# Fitting a minibinder to an MftR C-terminal domain

Leucine, isoleucine and phenylalanine side chains on a protein surface invite a partner to shield them from water. When acidic and amide groups lie among them, as they do at this site, that partner must cover the hydrocarbon without stranding a polar group. The target here is an MftR C-terminal domain-containing protein from *Actinorhabdospora filicis*, and the binder is an 83-residue helical miniprotein.

Target sequence: MRELAIEDLRLLIGQRIGLEFVIPVALERLRDDPLSAGDLYPGDLLTAVLRVLATFWKAQPALACQLREILADVTDRPTEIADAIEAFSTGR

Starting binder: SSARKLEARLLRLFIILLFIIFENNGASVKDLEKVKGQFRKLVDEEYKAIEDEEEAEEEKEELFSDQDIIFDKRLEKFKRKNQ

The predicted pose of the binder on its target:
């Protein structure tokens, strides 16, 4: 079985398809390398995950906790990532 | 054609999506149907960009047919595994 590409996860998450199944997979990849890149830029997967609507995170508090743990180790925050973190943190 | 290339990309992405869900021990038949519906909305939006409306509709119908075949095969395997 071919390994899932970061770009595949980014596309599915950006289109909000199967989030309850895809997000856990994405978080595993982000735990290994938070700045994992699909086709756009370093951290584009993390950005897509952070921009998932607050209603998902409210329904999935364990996953939100995992994301916050990942963010604790992210010290380099380019503008796209910083904006996405703010959106996630404010519940947007 | 651009419609044919789009069909190939979307079919590949659909297969990947099913792999993710099929490998999840907690997924249900209801979850599989929901995800199929979510993906169909994506397909509808992608084909709106195709200029030739008749070609777009024809290729879209072929994609849906292929997706139904793949989905039904995976669903039957899923049901047998969970019996």
């Amino acid at each position: 079985m071919r390994e899932l590409a970061i770009e595949d996860l980014r596309l599915l998450i950006g289109q909000r398809i199967g989030l309850e199944f895809v997000i856990p997979v994405a978080l595993e990849r982000l735990r290994d390398d938070p700045l994992s890149a699909g086709d756009l830029y370093p951290g584009d997967l993390l950005t897509a995950v952070l921009r998932v609507l607050a209603t998902f995170w409210k329904a999935q508090p364990a996953l939100a906790c995992q994301l916050r743990e990942i963010l604790a180790d992210v010290t380099d925050r380019p503008t796209e990532i910083a904006d996405a973190i703010e959106a996630f943190s404010t519940g947007r | 054609s651009s419609a044919r290339k789009l069909e190939a990309r979307l079919l590949r992405l659909f297969i990947i999506l099913l792999f993710i869900i099929f490998e999840n021990n907690g997924a249900s038949v209801k979850d599989l149907e929901k995800v199929k519906g979510q993906f169909r909305k994506l397909v509808d939006e992608e084909y709106k960009a195709i200029e030739d409306e008749e070609e777009a509709e024809e290729e879209k119908e072929e994609l849906f047919s292929d997706q139904d075949i793949i989905f039904d095969k995976r669903l039957e395997k899923f049901k047998r595994k969970n019996q």

All structures and binding effects described here are computed, and would need experiments to confirm them.

At the start, the binder's first helix lies across the target's Leu4, Asp8, Leu12 and Phe21, while its second reaches the target's Gln15 and Ile17. Each candidate is made from and compared with the incumbent, the top-ranked design at that point. Residues belong to the binder unless marked as the target's.

## Leu17Glu

With Leu17Glu, the candidate ranks far worse. Leu17, on the first helix, rests against the target's Leu12 and Ile17, whereas the glutamate variant has no reliable predicted placement. Burying a carboxylate between hydrocarbon side chains probably costs too much lost hydration.

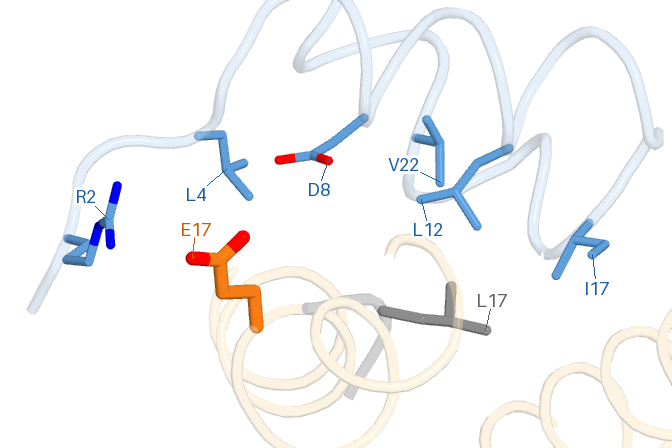
Leu17Glu laid onto the earlier pose near target Leu12 and Ile17, with the old side chain gray, the new one orange and target residues blue. Each close-up shows one of several predicted models, with close polar atoms joined by dashes; the text follows the consensus of the predictions, so the two can differ.

## Leu17Phe, Gln38Leu and Leu42Phe

Together, Leu17Phe, Gln38Leu and Leu42Phe have a strongly negative predicted effect. All three original residues touch the target's Ile17, and Gln38 also hydrogen-bonds to the backbone of target Gly18. The new binding mode is uncertain. Two added rings may crowd this patch, and leucine cannot make the hydrogen bond, but the causes cannot be separated.

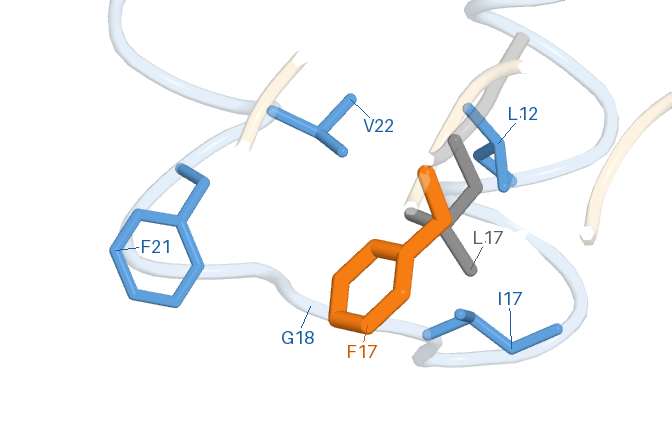
Leu17Phe beside target Leu12, Ile17 and Phe21.

## Phe19Trp

Phe19Trp leaves predicted affinity essentially unchanged. Either ring reaches from the first helix to the target's Met1, so the larger indole appears to find nothing more to cover. The starting design remains the incumbent.

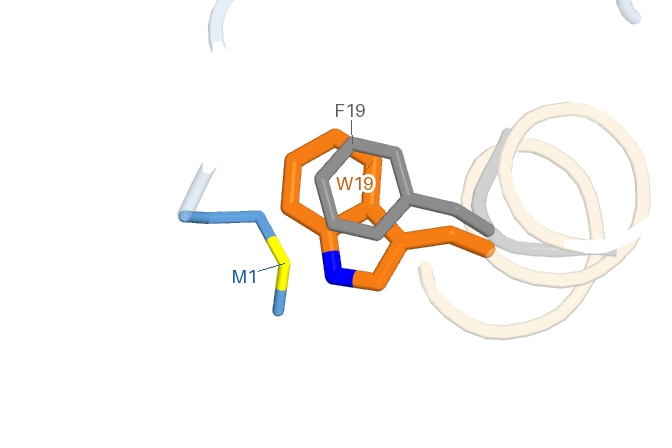
Phe19Trp next to target Met1.

## Leu13Phe, Ile21Met and Asn24Leu

The combination of Leu13Phe, Ile21Met and Asn24Leu ranks worse. Phe13 adds the target's Leu11 to the existing contact with target Leu12, and Met21 stays against target Phe21. However, Leu24 in the loop lacks asparagine's contact with that ring, and Leu17 loses target Leu12. Extra bulk in one place may disturb the fit nearby.

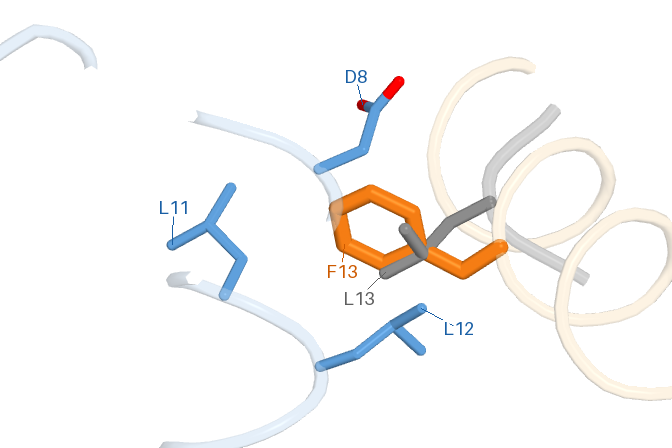
Leu13Phe with target Asp8, Leu11 and Leu12.

## Ile20Ser, Val35Trp and Gln38Val

A candidate carrying Ile20Ser, Val35Trp and Gln38Val is expected to be a much weaker binder. Ile20 normally fits among the target's Leu4, Phe21 and Val22, Val35 grazes target Ile17 and Gly18, and Gln38 lies against that same pair. No dependable arrangement emerges for the variant. Serine could leave a nonpolar hollow unfilled, while tryptophan could obstruct the second helix.

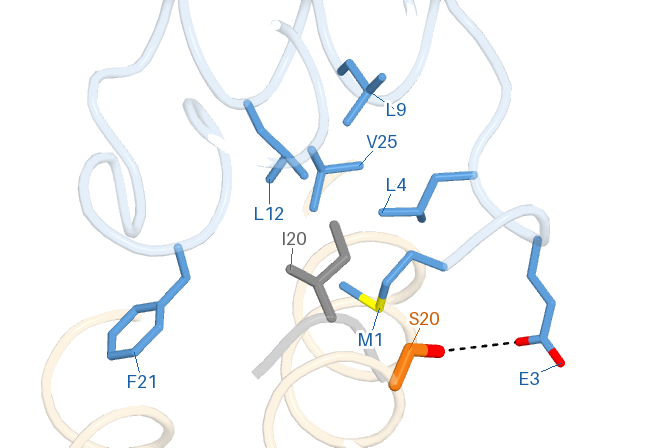
Ile20Ser near target Leu4, Leu12 and Phe21.

## Leu13Asn, Ile20Met and Ala27Arg

Predicted affinity decreases sharply with Leu13Asn, Ile20Met and Ala27Arg, and the complex cannot be modelled with confidence. Asparagine puts an amide where leucine covered the target's Leu12. Methionine is more flexible than isoleucine, and arginine is far larger than the loop alanine against target Phe21. Any of these could contribute.

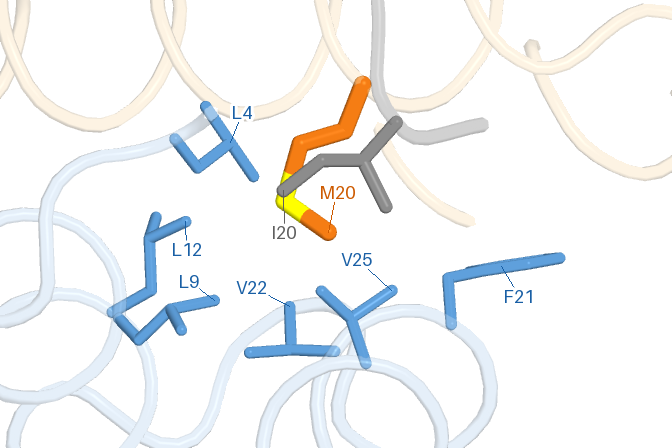
Ile20Met among target Leu4, Phe21 and Val22.

## Leu10Gln

With Leu10Gln, the candidate ranks far better. Leu10, on the first helix, has no lasting contact with the target, but glutamine hydrogen-bonds to the target's Gln15. An amide can both donate and accept, which suits another amide as a partner.

The surrounding interface shifts too. Arg12 adds close packing to its salt bridge with target Asp8, and Val35 settles against target Ile17. Meanwhile Ile16 loses target Leu4, and Gln38 gives up its backbone hydrogen bond. The new polar link plausibly helps fix the helices in position. This candidate becomes the incumbent, and Gln10 is carried forward.

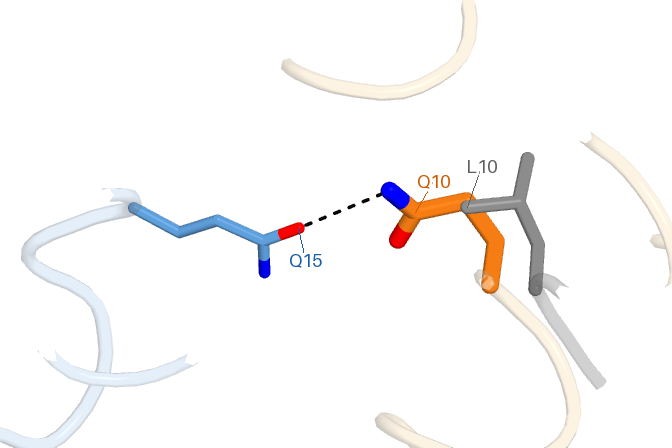
Leu10Gln beside target Gln15.

## Phe39Ile

Phe39Ile is computed to be highly unfavorable. Phe39, on the second helix, touches the target's Ile17, and with isoleucine there the binder's position becomes uncertain. Both residues are hydrophobic, so the ring's size or flat shape probably matters, either at the interface or in bracing the binder's own helices.

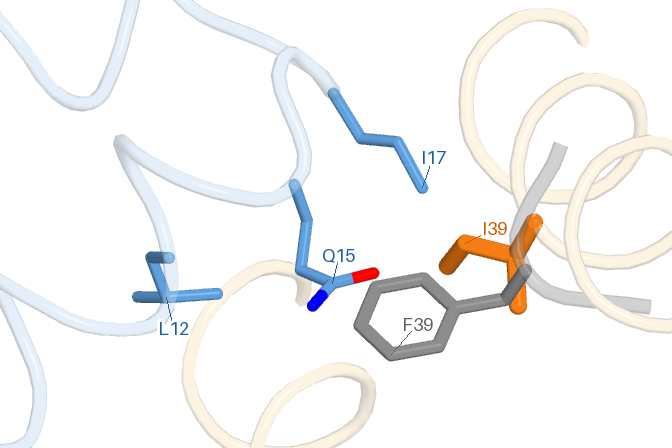
Phe39Ile near target Leu12, Gln15 and Ile17.

## Ile16Thr, Ile21Val and Glu46Gln

The predicted effect of Ile16Thr, Ile21Val and Glu46Gln is strongly negative. In the incumbent, Ile16 meets the target's Asp8, Ile21 meets target Phe21, and Glu46 only brushes target Gln15. The variant yields no trustworthy complex. Trimming two isoleucines may loosen the first helix's fit, though no single mutation can be blamed.

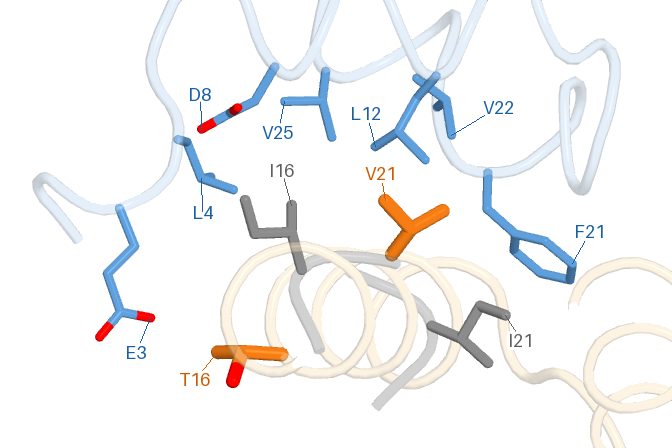
Ile21Val and Ile16Thr laid onto the earlier pose, with target Leu4, Asp8 and Phe21.

## Leu42Ser

Leu42Ser makes the candidate rank far worse. Leu42, on the second helix, lies against the target's Gln15 and Ile17. Serine hydrogen-bonds to the former and still touches the latter, but Val35 and Gln38 both lose target Ile17, and Arg12 sits less snugly against target Asp8. A new hydrogen bond apparently cannot repay the loss of leucine's nonpolar bulk.

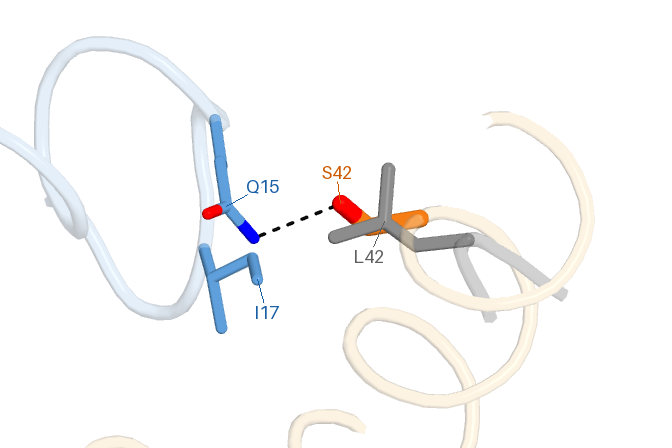
Leu42Ser with target Gln15 and Ile17.

## Leu13Val

Predicted affinity decreases with Leu13Val. In the incumbent, Leu13 spans the target's Asp8, Leu11 and Leu12. Valine keeps the leucines but no longer reaches the aspartate. Its shorter side chain, whose early branch also suits a helix less well, probably accounts for the decline.

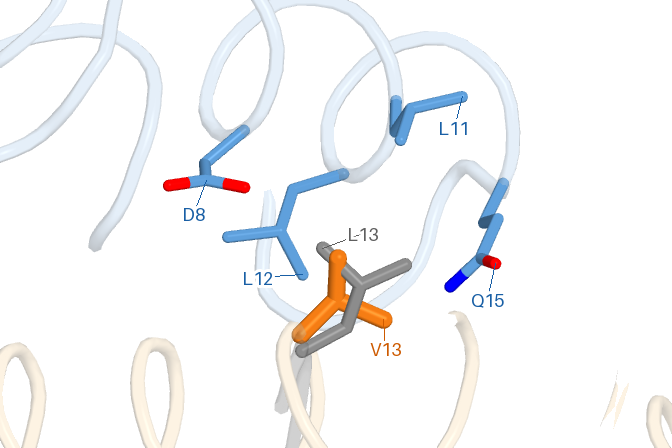
Leu13Val facing target Asp8, Leu11 and Leu12.

## Phe19Lys, Asn24Ser and Tyr47Phe

Together, Phe19Lys, Asn24Ser and Tyr47Phe are computed to be favorable. Lys19 gives up the contact that phenylalanine makes with the target's Leu4 in the incumbent, and Ser24 only skims target Phe21. Position 47, on the second helix, makes no persistent target contact with either ring.

The contacts do not explain the gain. Lysine may suit an exposed edge near an acidic target, but none of the mutations is tested alone. All three are carried forward with Gln10 in the new incumbent.

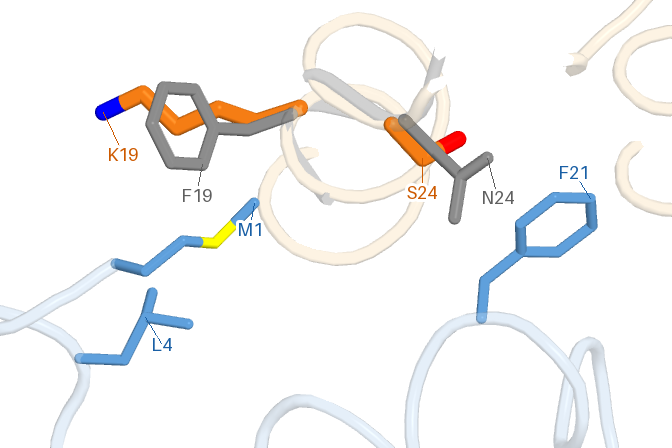
Phe19Lys and Asn24Ser near target Met1, Leu4 and Phe21.

## Ile21Val, Leu42Ser and Asp44Glu

With Ile21Val, Leu42Ser and Asp44Glu, the candidate is expected to be a weaker binder. Val21 retains the target's Phe21, Ser42 hydrogen-bonds to target Gln15 while touching target Ile17, and position 44 stays out of contact. Ile20 gains target Val22 and Gln38 recovers its backbone bond, but Val35 leaves target Ile17 and Arg12 loosens against target Asp8. Those losses echo the earlier serine variant, suggesting a shared cause.

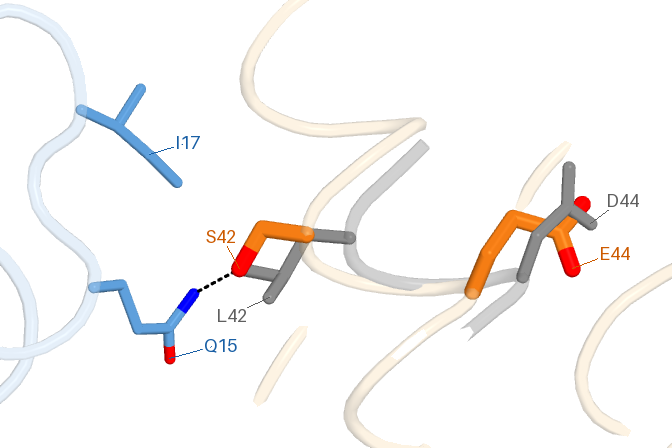
Leu42Ser and Asp44Glu, shown with target Gln15 and Ile17.

## Leu42Ser alongside Lys19, Ser24 and Phe47

Introduced alone into the current incumbent, Leu42Ser has a strongly negative predicted effect. Serine again bonds to the target's Gln15, but now neither it nor Val35 holds target Ile17. This supports the inference that covering that isoleucine is worth more than a polar bond from position 42.

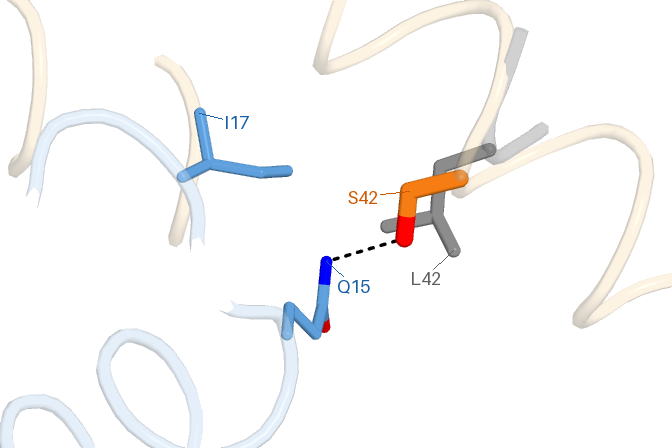
Leu42Ser beside target Gln15 and Ile17.

## Ser2Pro, Ile16Thr and Phe39Ile

The candidate with Ser2Pro, Ile16Thr and Phe39Ile ranks far worse. Position 2 stays clear of the target, Thr16 adds a hydrogen bond to its contact with target Asp8, and Ile39 still touches target Ile17. Yet Gln10 loses its bond to target Gln15, and Leu17 parts from target Ile17. Contacts can survive at the mutated positions while others give way.

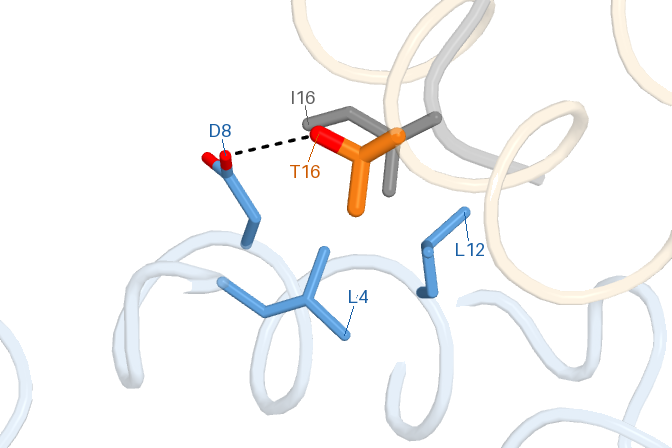
Ile16Thr near target Leu4, Asp8 and Leu12.

## Phe39Ile alongside Lys19, Ser24 and Phe47

On its own, Phe39Ile greatly decreases the current incumbent's predicted affinity. Replacing the ring beside the target's Ile17 once more leaves the binding mode unresolved. This mutation could therefore be enough to explain the preceding result.

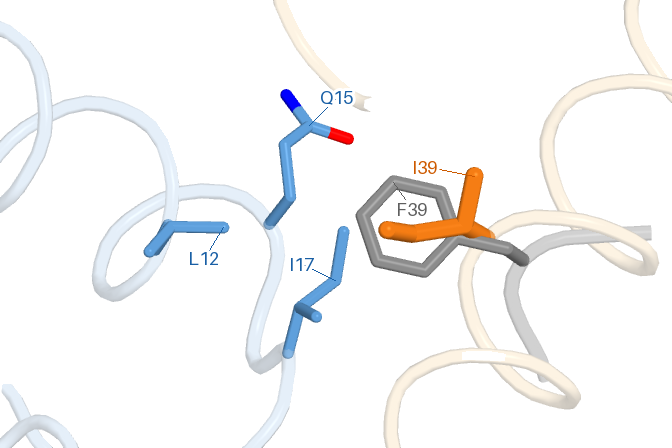
Phe39Ile with target Leu12, Gln15 and Ile17.

## Gln10Thr

Gln10Thr is computed to be very unfavorable. The hydrogen bond to the target's Gln15 disappears, and threonine finds no stable substitute. Leucine has length without polarity and threonine has polarity without length, so this position seems to need both.

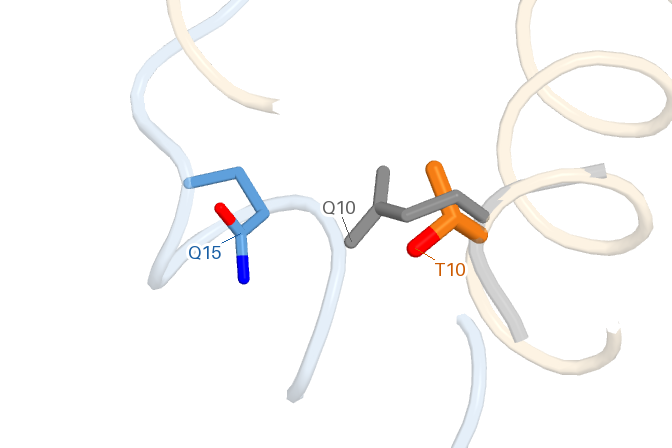
Gln10Thr opposite target Gln15.

## Arg12Pro, Leu13Glu and Glu23Asp

Arg12Pro, Leu13Glu and Glu23Asp produce a candidate expected to bind much more weakly, with no credible docked structure. Proline removes the salt bridge to the target's Asp8 and tends to break helices. Glutamate brings a negative charge toward that aspartate and the neighboring target leucines. Glu23 has only marginal contact with target Met1, making its mutation the least obvious suspect.

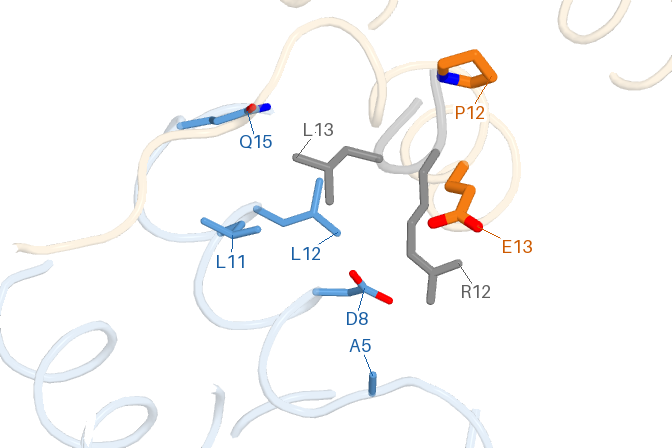
Leu13Glu and Arg12Pro laid onto the earlier pose, near target Asp8, Leu11 and Leu12.

## Leu13Ile, Asp31Glu and Phe39Leu

Combining Leu13Ile, Asp31Glu and Phe39Leu gives a candidate that ranks far worse and cannot be placed reliably. Isoleucine moves the branch of the side chain facing the target's Leu11 and Leu12, and leucine removes the ring beside target Ile17. Asp31 touches target Phe21 near target Glu20, so lengthening it retains a possible charge repulsion. Individually conservative mutations may add up to a poor fit.

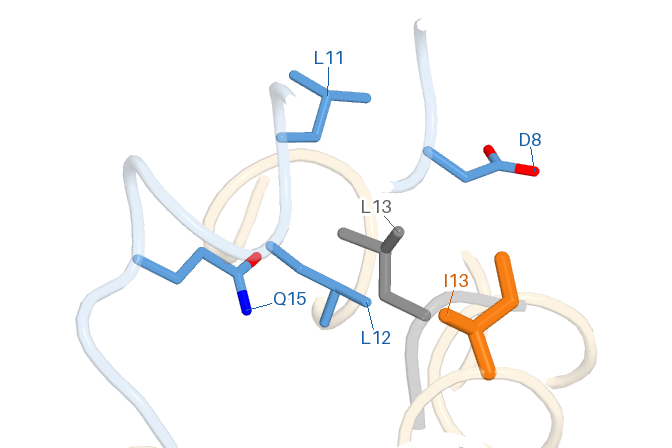
Leu13Ile laid onto the earlier pose, with target Asp8, Leu11 and Leu12.

## What this target wants from a binder

The best design carries Leu10Gln, Phe19Lys, Asn24Ser and Tyr47Phe. It ranks far better than the start, and its interface is predicted with confidence.

Final binder: SSARKLEARQLRLFIILLKIIFESNGASVKDLEKVKGQFRKLVDEEFKAIEDEEEAEEEKEELFSDQDIIFDKRLEKFKRKNQ

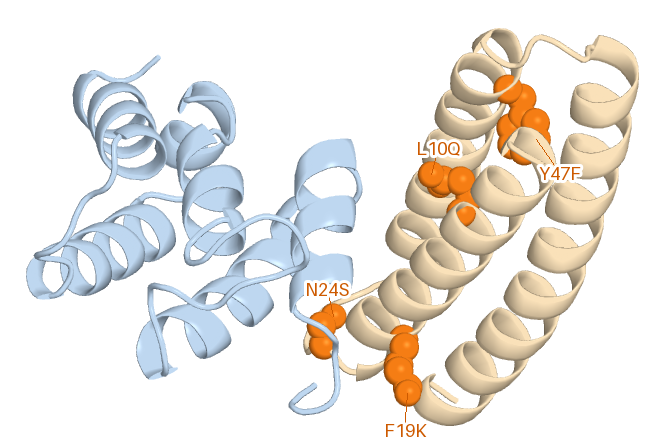
The final complex, with the target pale blue, the binder pale orange and side chains that differ from the start as orange spheres.

The predictions favor a closely fitted nonpolar center with polar partners at its edge. Position 10 benefits from glutamine's long amide reaching the target's Gln15, and Arg12 supplies a positive charge for target Asp8. Leucine is preferred at position 13, over target Leu11 and Leu12. Leu17, Phe39 and Leu42 cover target Ile17, assisted by Val35 and Gln38, with hydrocarbon favored at 17 and 42 and the aromatic ring at 39.

Ile16 meets target Asp8, while Ile20, Ile21 and Ala27 surround target Phe21. These seem worth keeping, although they are changed only in combinations. Position 19 does not appear to need a ring.

The predictions argue against putting charge into the nonpolar center, shortening the side chains at 10, 13, 39 or 42, and trading hydrophobic coverage for a hydrogen bond. They favor adding such a bond from a position that is not already covering the target.